# Editing a nanobody against an archaeal ArsR family regulator

Target, an ArsR family transcriptional regulator from Euryarchaeota: MKKETIDLFFSTKTLQIFLKMDEEDYVANIRHKVGCMYSYTTAKMRAFEKLGLVTSERKGRVVWYKLTDRGRVLREKLKDLVEG

Starting nanobody: EVQLVESGGGLVQTGGSLRLSCTASGSITRFFSMGWYRQVPGTQYELVAGILSDGTIVYEDSVKGRFTISRDNAKNTLYLQMNSLKPEDTGMYYCAGIRSKYLRDSWGQGTQVTVSS

Structure prediction before any mutation:
């Protein structure tokens, strides 16, 4: 299992970032919802993109992230596991 | 709050074995994930072995084939069987987990493992 994937399952902040982002979202909004640093949130969003869980697009001065189909499937599995 | 207490660490010669135990003050079925982490002085914590609530198990590459994670839900205990120990395995070993629903970390105080040449 890749290090980035391990981080997603075994880090509360990484998990919260992935679960709390909207379908389409940006770092400033995500970090506000989770209560973590901007640079930390940026690093996790880039890791999610590397895993194929999100894609990014610059819209003006802001980079937007959108869940991929793979990201949505994984997020539903994680929600089920979190709920028990 | 669920408390985690590790035991089973100690001094062992290269090639030896140790079994770590992590006993929880409550049901371990409430964890989304649990794992063993280690820290060598001057380094970050590294996940050594982990288990998810659905039974999925992961290992760090350097311990795969030598270490085995397991749990006993009836005893609320997580285990790490460490075989063929090497000096590189020396470090403080921590039991930790993420609780379901709340997504809160729980960490033990750690148990020292020292592998001599």
């Amino acid at each position: 299992m890749k290090k980035e994937t391990i981080d997603l399952f075994f880090s509360t902040k990484t998990l919260q970032i992935f679960l709390k982002m909207d379908e389409e979202d940006y770092v400033a909004n995500i970090r506000h919802k989770v209560g973590c640093m901007y640079s930390y949130t940026t690093a996790k969003m880039r890791a999610f993109e590397k895993l194929g869980l999100v894609t990014s697009e610059r819209k003006g001065r802001v980079v937007w992230y959108k869940l991929t189909d793979r990201g949505r499937v994984l997020r539903e599995k994680l929600k089920d596991l979190v709920e028990g | 709050e669920v408390q985690l207490v590790e035991s089973g660490g100690g001094l062992v010669q290269t090639g030896g074995s140790l079994r770590l135990s992590c006993t929880a003050s409550g049901s371990i079925t409430r964890f989304f994930s649990m794992g063993w982490y280690r820290q060598v002085p001057g380094t970050q914590y590294e996940l050594v072995a982990g288990i998810l609530s659905d039974g999925t198990i992961v290992y760090e590459d350097s311990v795969k084939g030598r270490f085995t994670i397991s749990r006993d839900n009836a005893k609320n205990t997580l285990y790490l069987q460490m075989n063929s120990l090497k000096p590189e395995d020396t470090g403080m070993y921590y039991c930790a987990g993420i609780r379901s629903k709340y997504l809160r970390d729980s960490w033990g105080q750690g148990t020292q493992v020292t592998v001599s040449s």

The site combines the target's early helical residues, including Ile6, Phe9, Phe10, Thr12 and Leu15, with Leu78, Leu81 and Val82 near the chain's end. Numbering is sequential along each chain, with no antibody scheme. All structures and effects on binding here are computed, and none is measured in a laboratory. Each variant is built on and compared with the current lead, initially the starting nanobody.

## p.Phe32Ile

Q: What does p.Phe32Ile do in the binder's CDR1?

A: Predicted affinity decreases. Phe32 lies against target Phe9, Leu15, Leu78, Leu81 and Val82, whereas isoleucine only grazes Leu15 and Val82. Binder Tyr37 and Lys101 also lose their hydrogen bonds to the target backbone. The smaller side chain probably underfills this hydrophobic patch, and Phe32 stays.

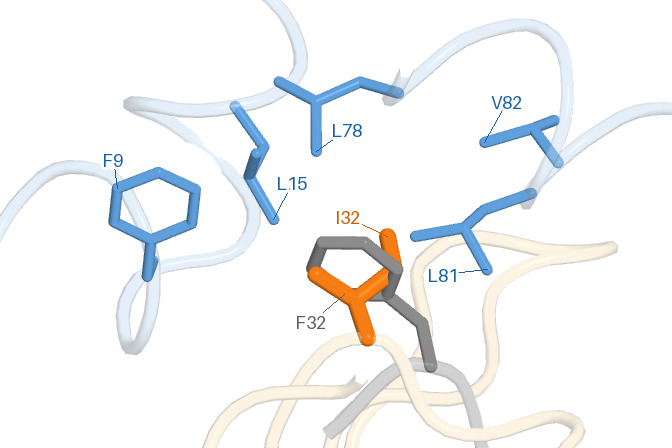
The p.Phe32Ile edit, old side chain gray and new orange, with target Phe9, Leu15, Leu78, Leu81 and Val82 in blue. Dashes in these pictures mark polar contacts in a single prediction; the text goes by what most predictions agree on, which may be fewer bonds.

## p.Lys101Pro

Q: How does p.Lys101Pro fare in CDR3?

A: It is disfavored by the calculation, which finds no reliable placement for it. Lys101 touches target Glu83 and forms a backbone-to-backbone hydrogen bond with target Val82. Proline lacks an amide hydrogen and restricts the backbone, either of which could upset that arrangement. Lys101 is kept.

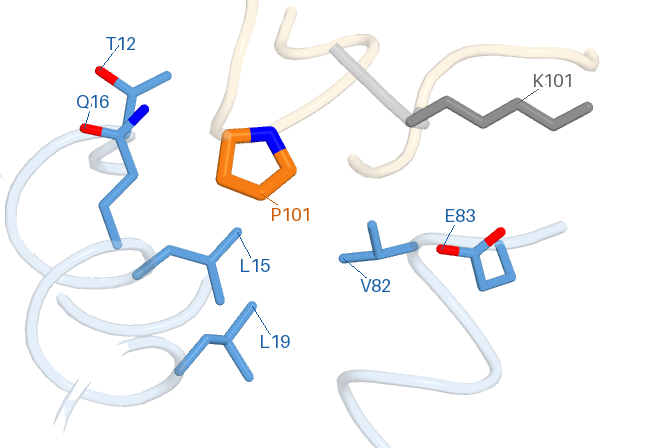
The p.Lys101Pro variant laid onto the earlier design's pose, near target Val82 and Glu83.

## p.Leu103Ile

Q: Does the CDR3 edit p.Leu103Ile matter?

A: It is predicted to be neutral. Isoleucine keeps leucine's contacts with target Leu15 and Val82 and adds Thr12 and Gln16. Binder Ser100 gains a hydrogen bond to the target's Val82 backbone, while Lys101 leaves target Glu83. Either aliphatic shape seems to fit, and the current lead retains Leu103.

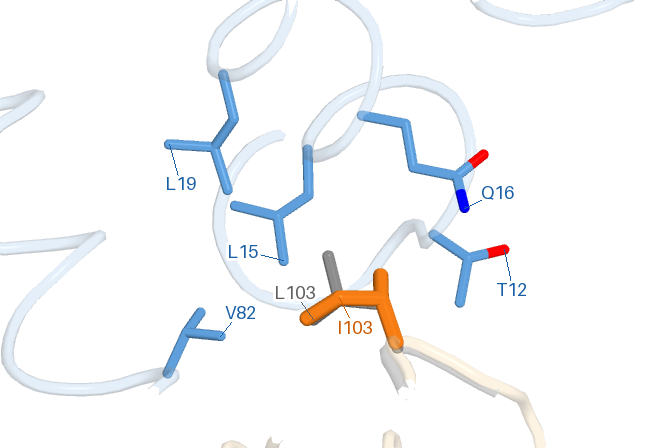
Position 103 in p.Leu103Ile, with target Thr12, Leu15, Gln16 and Val82.

## p.Leu52Lys

Q: What follows from p.Leu52Lys in CDR2?

A: A large predicted loss follows, and the modelled binding arrangement becomes uncertain. Leu52 rests on target Phe9 and Phe10. Burying a charged amine against these rings would probably cost hydration with little in return. The edit is dropped.

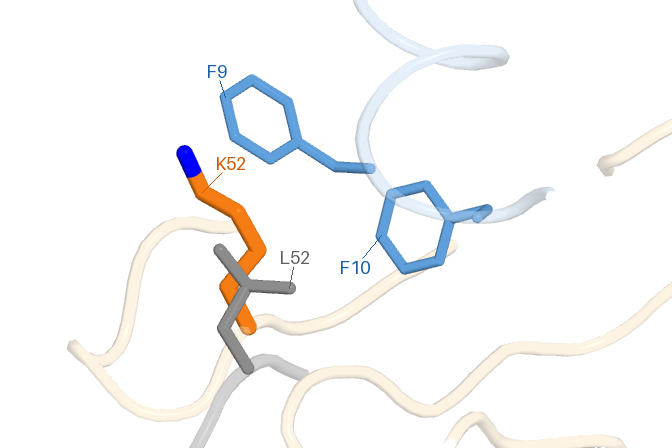
The p.Leu52Lys edit beside target Phe9 and Phe10.

## p.Ser100Lys

Q: What is the effect of p.Ser100Lys in CDR3?

A: Predicted affinity increases. Serine only brushes target Leu81 and Val82, while lysine lies along Val82 and Gly84 and hydrogen-bonds to the Gly84 backbone. Its long, flexible side chain apparently suits the end of the target chain, even though binder Lys101 loses contact with target Glu83. This variant becomes the current lead.

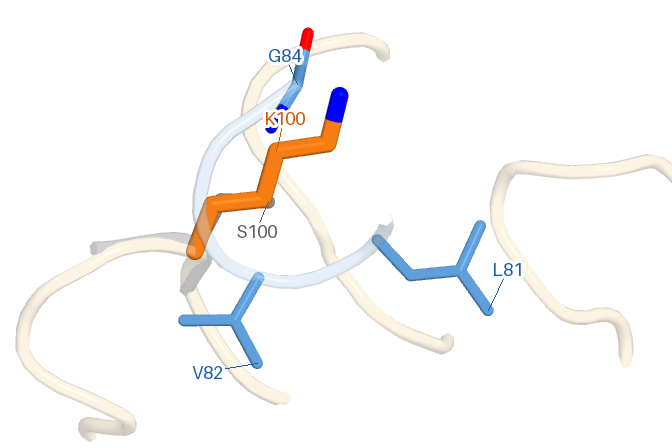
The p.Ser100Lys edit with target Leu81, Val82 and Gly84.

## p.Ile98Thr + p.Asp105His

Q: How does the CDR3 pair p.Ile98Thr + p.Asp105His compare?

A: Predicted affinity is essentially unchanged. Ile98 covers target Phe10, Ser11, Thr12 and Leu15, and Asp105 scarcely reaches Thr12. Both replacements touch Thr12 and hydrogen-bond to it, but position 98 gives up its other contacts, and binder Ser33 loses its bond to the target's Phe9 backbone. New polar contacts may offset lost packing. Neither edit is carried forward.

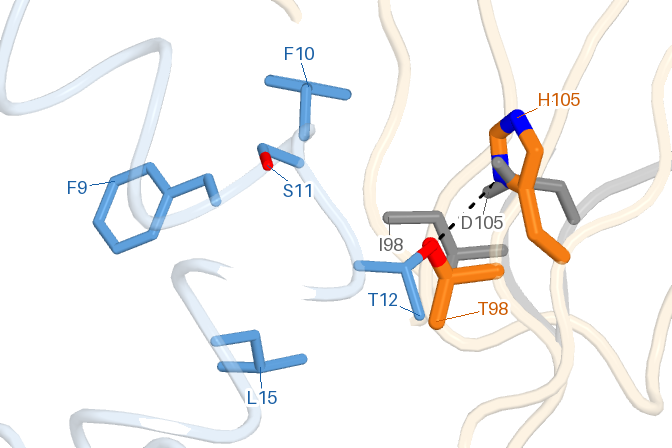
The p.Ile98Thr + p.Asp105His pair near target Phe10, Ser11, Thr12 and Leu15.

## p.Ile98Gly

Q: What happens with p.Ile98Gly alone?

A: The calculation strongly disfavors it and cannot settle on a trustworthy pose. Glycine removes the side chain that spans target Phe10, Ser11, Thr12 and Leu15, probably leaving a gap and loosening the base of CDR3. Ile98 remains.

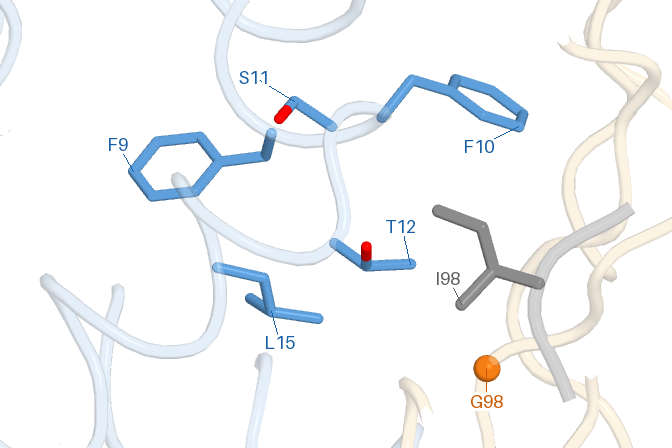
The p.Ile98Gly edit facing target Phe10, Ser11, Thr12 and Leu15.

## p.Leu52Tyr + p.Tyr102Val

Q: What comes of p.Leu52Tyr + p.Tyr102Val, in CDR2 and CDR3?

A: The pair gives a predicted gain. Tyr52 keeps leucine's contacts with target Phe9 and Phe10, extends to Met1 and Ile6, and hydrogen-bonds to the backbone of Ile6 and Phe9. Tyr102 only skims target Gln16, and Val102 has no consistent target contact.

An uncharged ring with a hydroxyl plausibly suits both the hydrophobic surface and its backbone groups, although this variant cannot separate the edits. Both enter the current lead.

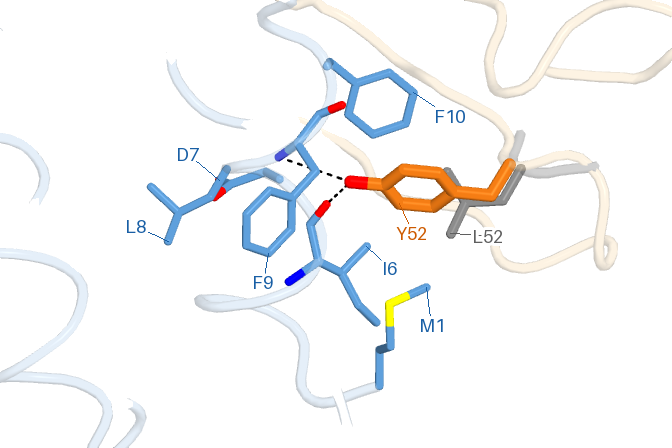
The p.Leu52Tyr edit with target Met1, Ile6, Phe9 and Phe10.

## p.Ile98Ser + p.Asp105Thr

Q: What does p.Ile98Ser + p.Asp105Thr do to CDR3's interface?

A: Predicted affinity decreases sharply. Ile98 sits against target Phe10, Ser11 and Thr12, but serine hardly reaches Thr12, and Thr105 is as marginal there as aspartate. Binder Phe32 also slips off target Leu78 and Leu81. Together with the glycine and threonine variants, this suggests that position 98 needs some bulk, though the edit at 105 may contribute. Both are discarded.

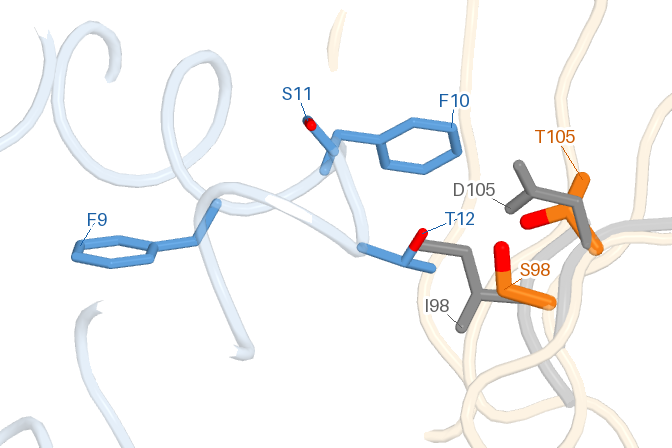
The p.Ile98Ser + p.Asp105Thr pair near target Phe10, Ser11 and Thr12.

## p.Val58Thr

Q: How is p.Val58Thr in CDR2 judged?

A: It is favored by the calculation. Valine touches target Ile6, Asp7 and Phe10. Threonine, similar in shape, keeps the Ile6 and Phe10 packing and hydrogen-bonds to Asp7, so its hydroxyl seems well matched to this acidic neighbor. The backbone of binder Tyr59 gains a bond to target Lys3, while Tyr52 loses its bond to target Phe9. Thr58 joins the current lead.

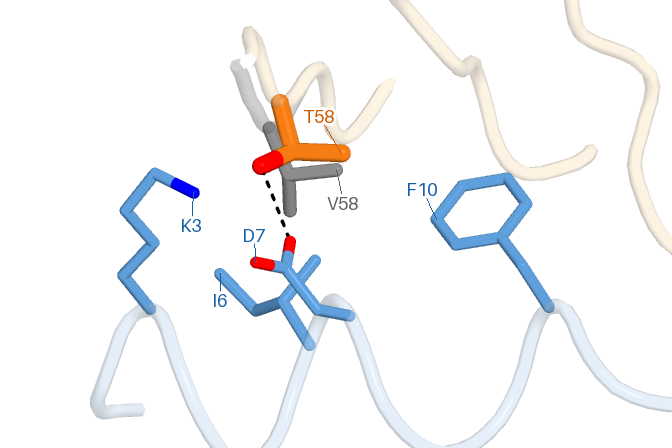
The p.Val58Thr edit with target Lys3, Ile6, Asp7 and Phe10.

## p.Ile51Ser

Q: Does p.Ile51Ser in CDR2 change anything?

A: The calculation shows no clear difference. Isoleucine and serine both make only glancing contact with target Phe10, so the position probably contributes little directly. Binder Tyr52 picks up contact with target Leu81, without evident benefit. Ile51 is retained.

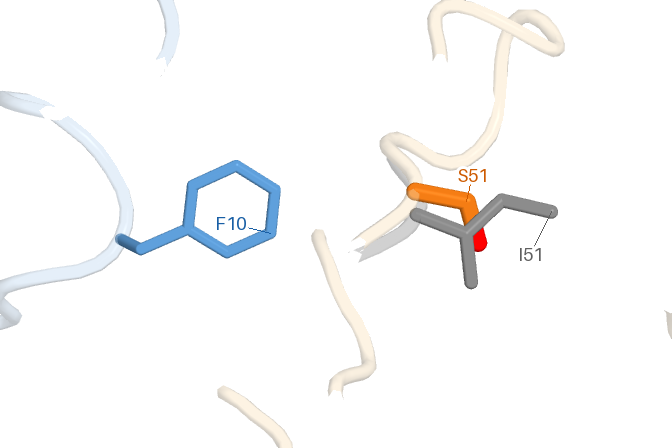
The p.Ile51Ser edit near target Phe10.

## p.Leu103Tyr

Q: What is the result of p.Leu103Tyr in CDR3?

A: It is predicted to be deleterious. Tyrosine keeps leucine's contacts with target Leu15 and Val82 and adds Gln16 and Leu19, so the contacts do not explain the loss. Since isoleucine is tolerated, a larger, more polar ring may simply fit less comfortably. Leu103 stays.

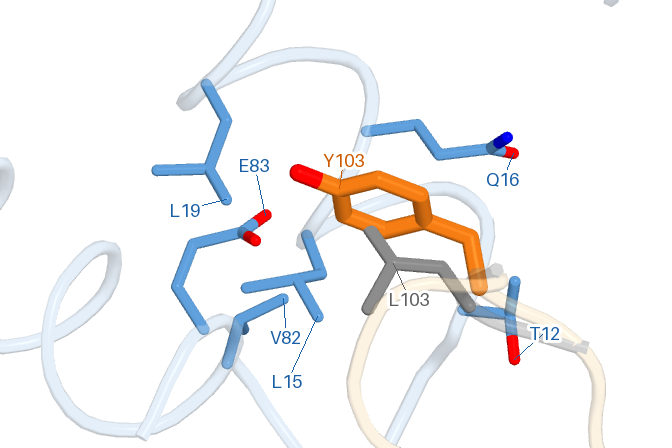
Position 103 in p.Leu103Tyr, with target Leu15, Gln16, Leu19 and Val82.

## p.Tyr52Leu + p.Lys100Ser

Q: What if p.Tyr52Leu + p.Lys100Ser restores two starting residues?

A: The predicted loss is large. Leu52 holds only target Phe10, giving up tyrosine's packing with Ile6 and Phe9 and its bond to the Ile6 backbone. Ser100 loses lysine's bond to target Gly84 and merely grazes Leu81 and Val82. This agrees with the earlier predicted gains but does not show each edit's share. Tyr52 and Lys100 remain.

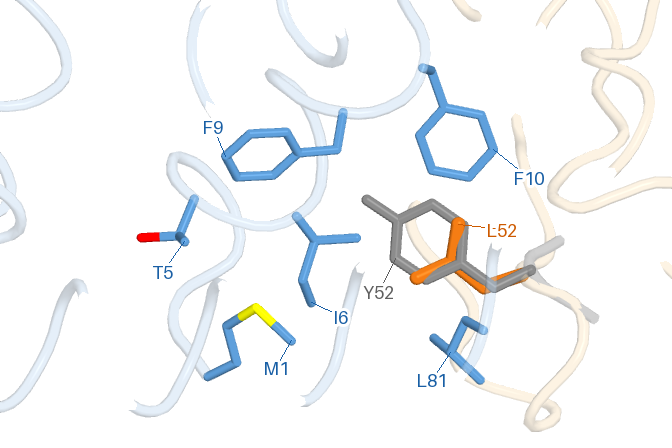
The p.Tyr52Leu edit with target Ile6, Phe9 and Phe10.

## p.Lys100Tyr

Q: How does CDR3 respond to p.Lys100Tyr?

A: Predicted affinity falls steeply, with no dependable pose to inspect. Lys100 lies against target Val82 and Gly84 and bonds to the Gly84 backbone. Serine is short and tyrosine is bulky and rigid, so lysine's combination of reach, flexibility and charge may be what counts. The current lead keeps it.

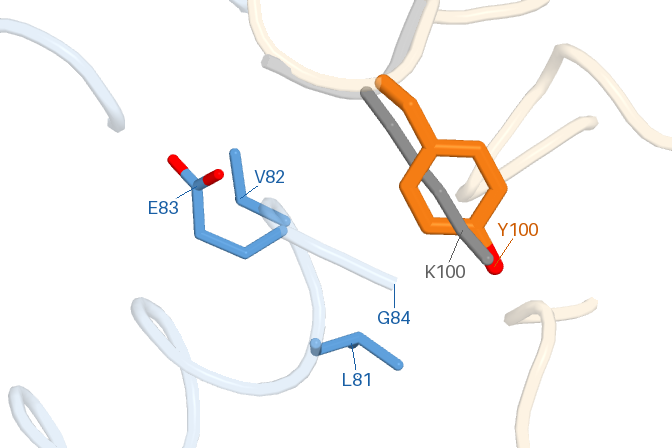
The p.Lys100Tyr edit near target Val82, Glu83 and Gly84.

## p.Thr58Glu

Q: Where does p.Thr58Glu leave the design?

A: It is strongly disfavored by the calculation. Glutamate still touches target Ile6, Asp7 and Phe10 but lacks threonine's hydrogen bond to Asp7. The bonds from binder Tyr59 to target Lys3 and binder Asp105 to target Thr12 also disappear. Repulsion between neighboring carboxylates is a likely cause, and would explain why uncharged valine and threonine are accommodated. Thr58 is kept.

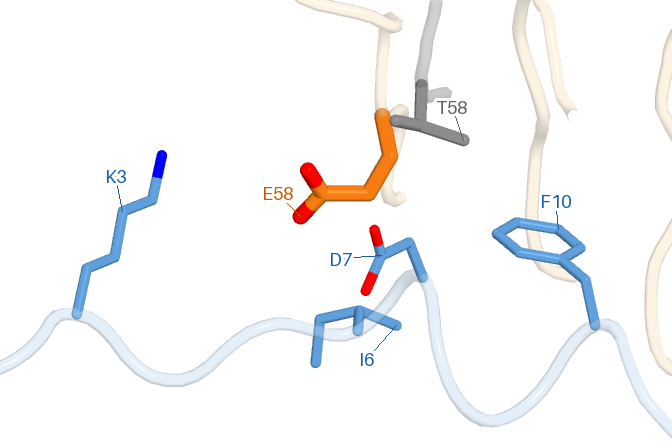
The p.Thr58Glu edit with target Lys3, Ile6, Asp7 and Phe10.

## p.Phe32Leu + p.Asp54Gly

Q: What do p.Phe32Leu + p.Asp54Gly, in CDR1 and CDR2, do together?

A: They bring a large predicted loss. Leu32 keeps target Leu15, Leu81 and Val82 but misses Leu78, which phenylalanine reaches. Gly54 all but loses aspartate's contact with target Leu81, and binder Asp105 no longer bonds to target Thr12. Underfilling at position 32 would echo the isoleucine variant, but either edit could be responsible. Neither is adopted.

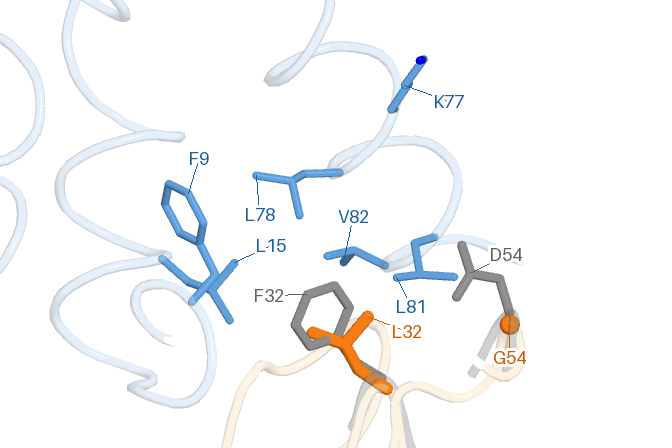
The p.Phe32Leu + p.Asp54Gly pair with target Leu15, Leu78, Leu81 and Val82.

## The resulting nanobody

The best design carries p.Leu52Tyr + p.Val58Thr + p.Ser100Lys + p.Tyr102Val. It is strongly favored over the start by the calculation, and its interface is modelled with confidence.

Final sequence: EVQLVESGGGLVQTGGSLRLSCTASGSITRFFSMGWYRQVPGTQYELVAGIYSDGTITYEDSVKGRFTISRDNAKNTLYLQMNSLKPEDTGMYYCAGIRKKVLRDSWGQGTQVTVSS

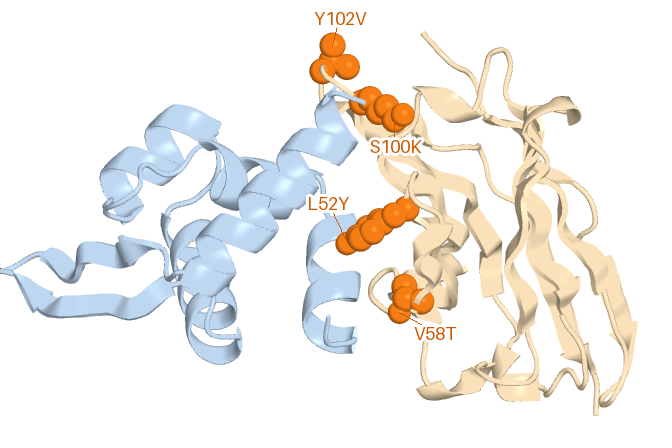
The whole final complex, target pale blue and binder pale orange, with side chains that differ from the start as orange spheres.

## What this target wants

The predictions favor well-filled hydrophobic contacts supported by hydrogen bonds. Binder position 32 suits phenylalanine, against target Leu15, Leu78, Leu81 and Val82. Position 52 suits tyrosine, covering target Ile6, Phe9 and Phe10 and bonding to the backbone. Position 98 suits isoleucine over target Phe10 and Thr12, with threonine tolerated alongside His105. Position 103 takes leucine or isoleucine against target Leu15 and Val82.

For polar contacts, the predictions favor threonine at binder position 58, facing target Asp7, and lysine at 100, reaching target Gly84. The favored design also preserves backbone bonding from binder Lys101 to target Val82 and from framework Tyr37 to target Phe10.

The calculations argue against smaller aliphatic residues at binder position 32, lysine at 52, glutamate at 58, very small residues at 98, tyrosine at 100 or 103, and proline at 101. Touching more target residues does not by itself raise predicted affinity.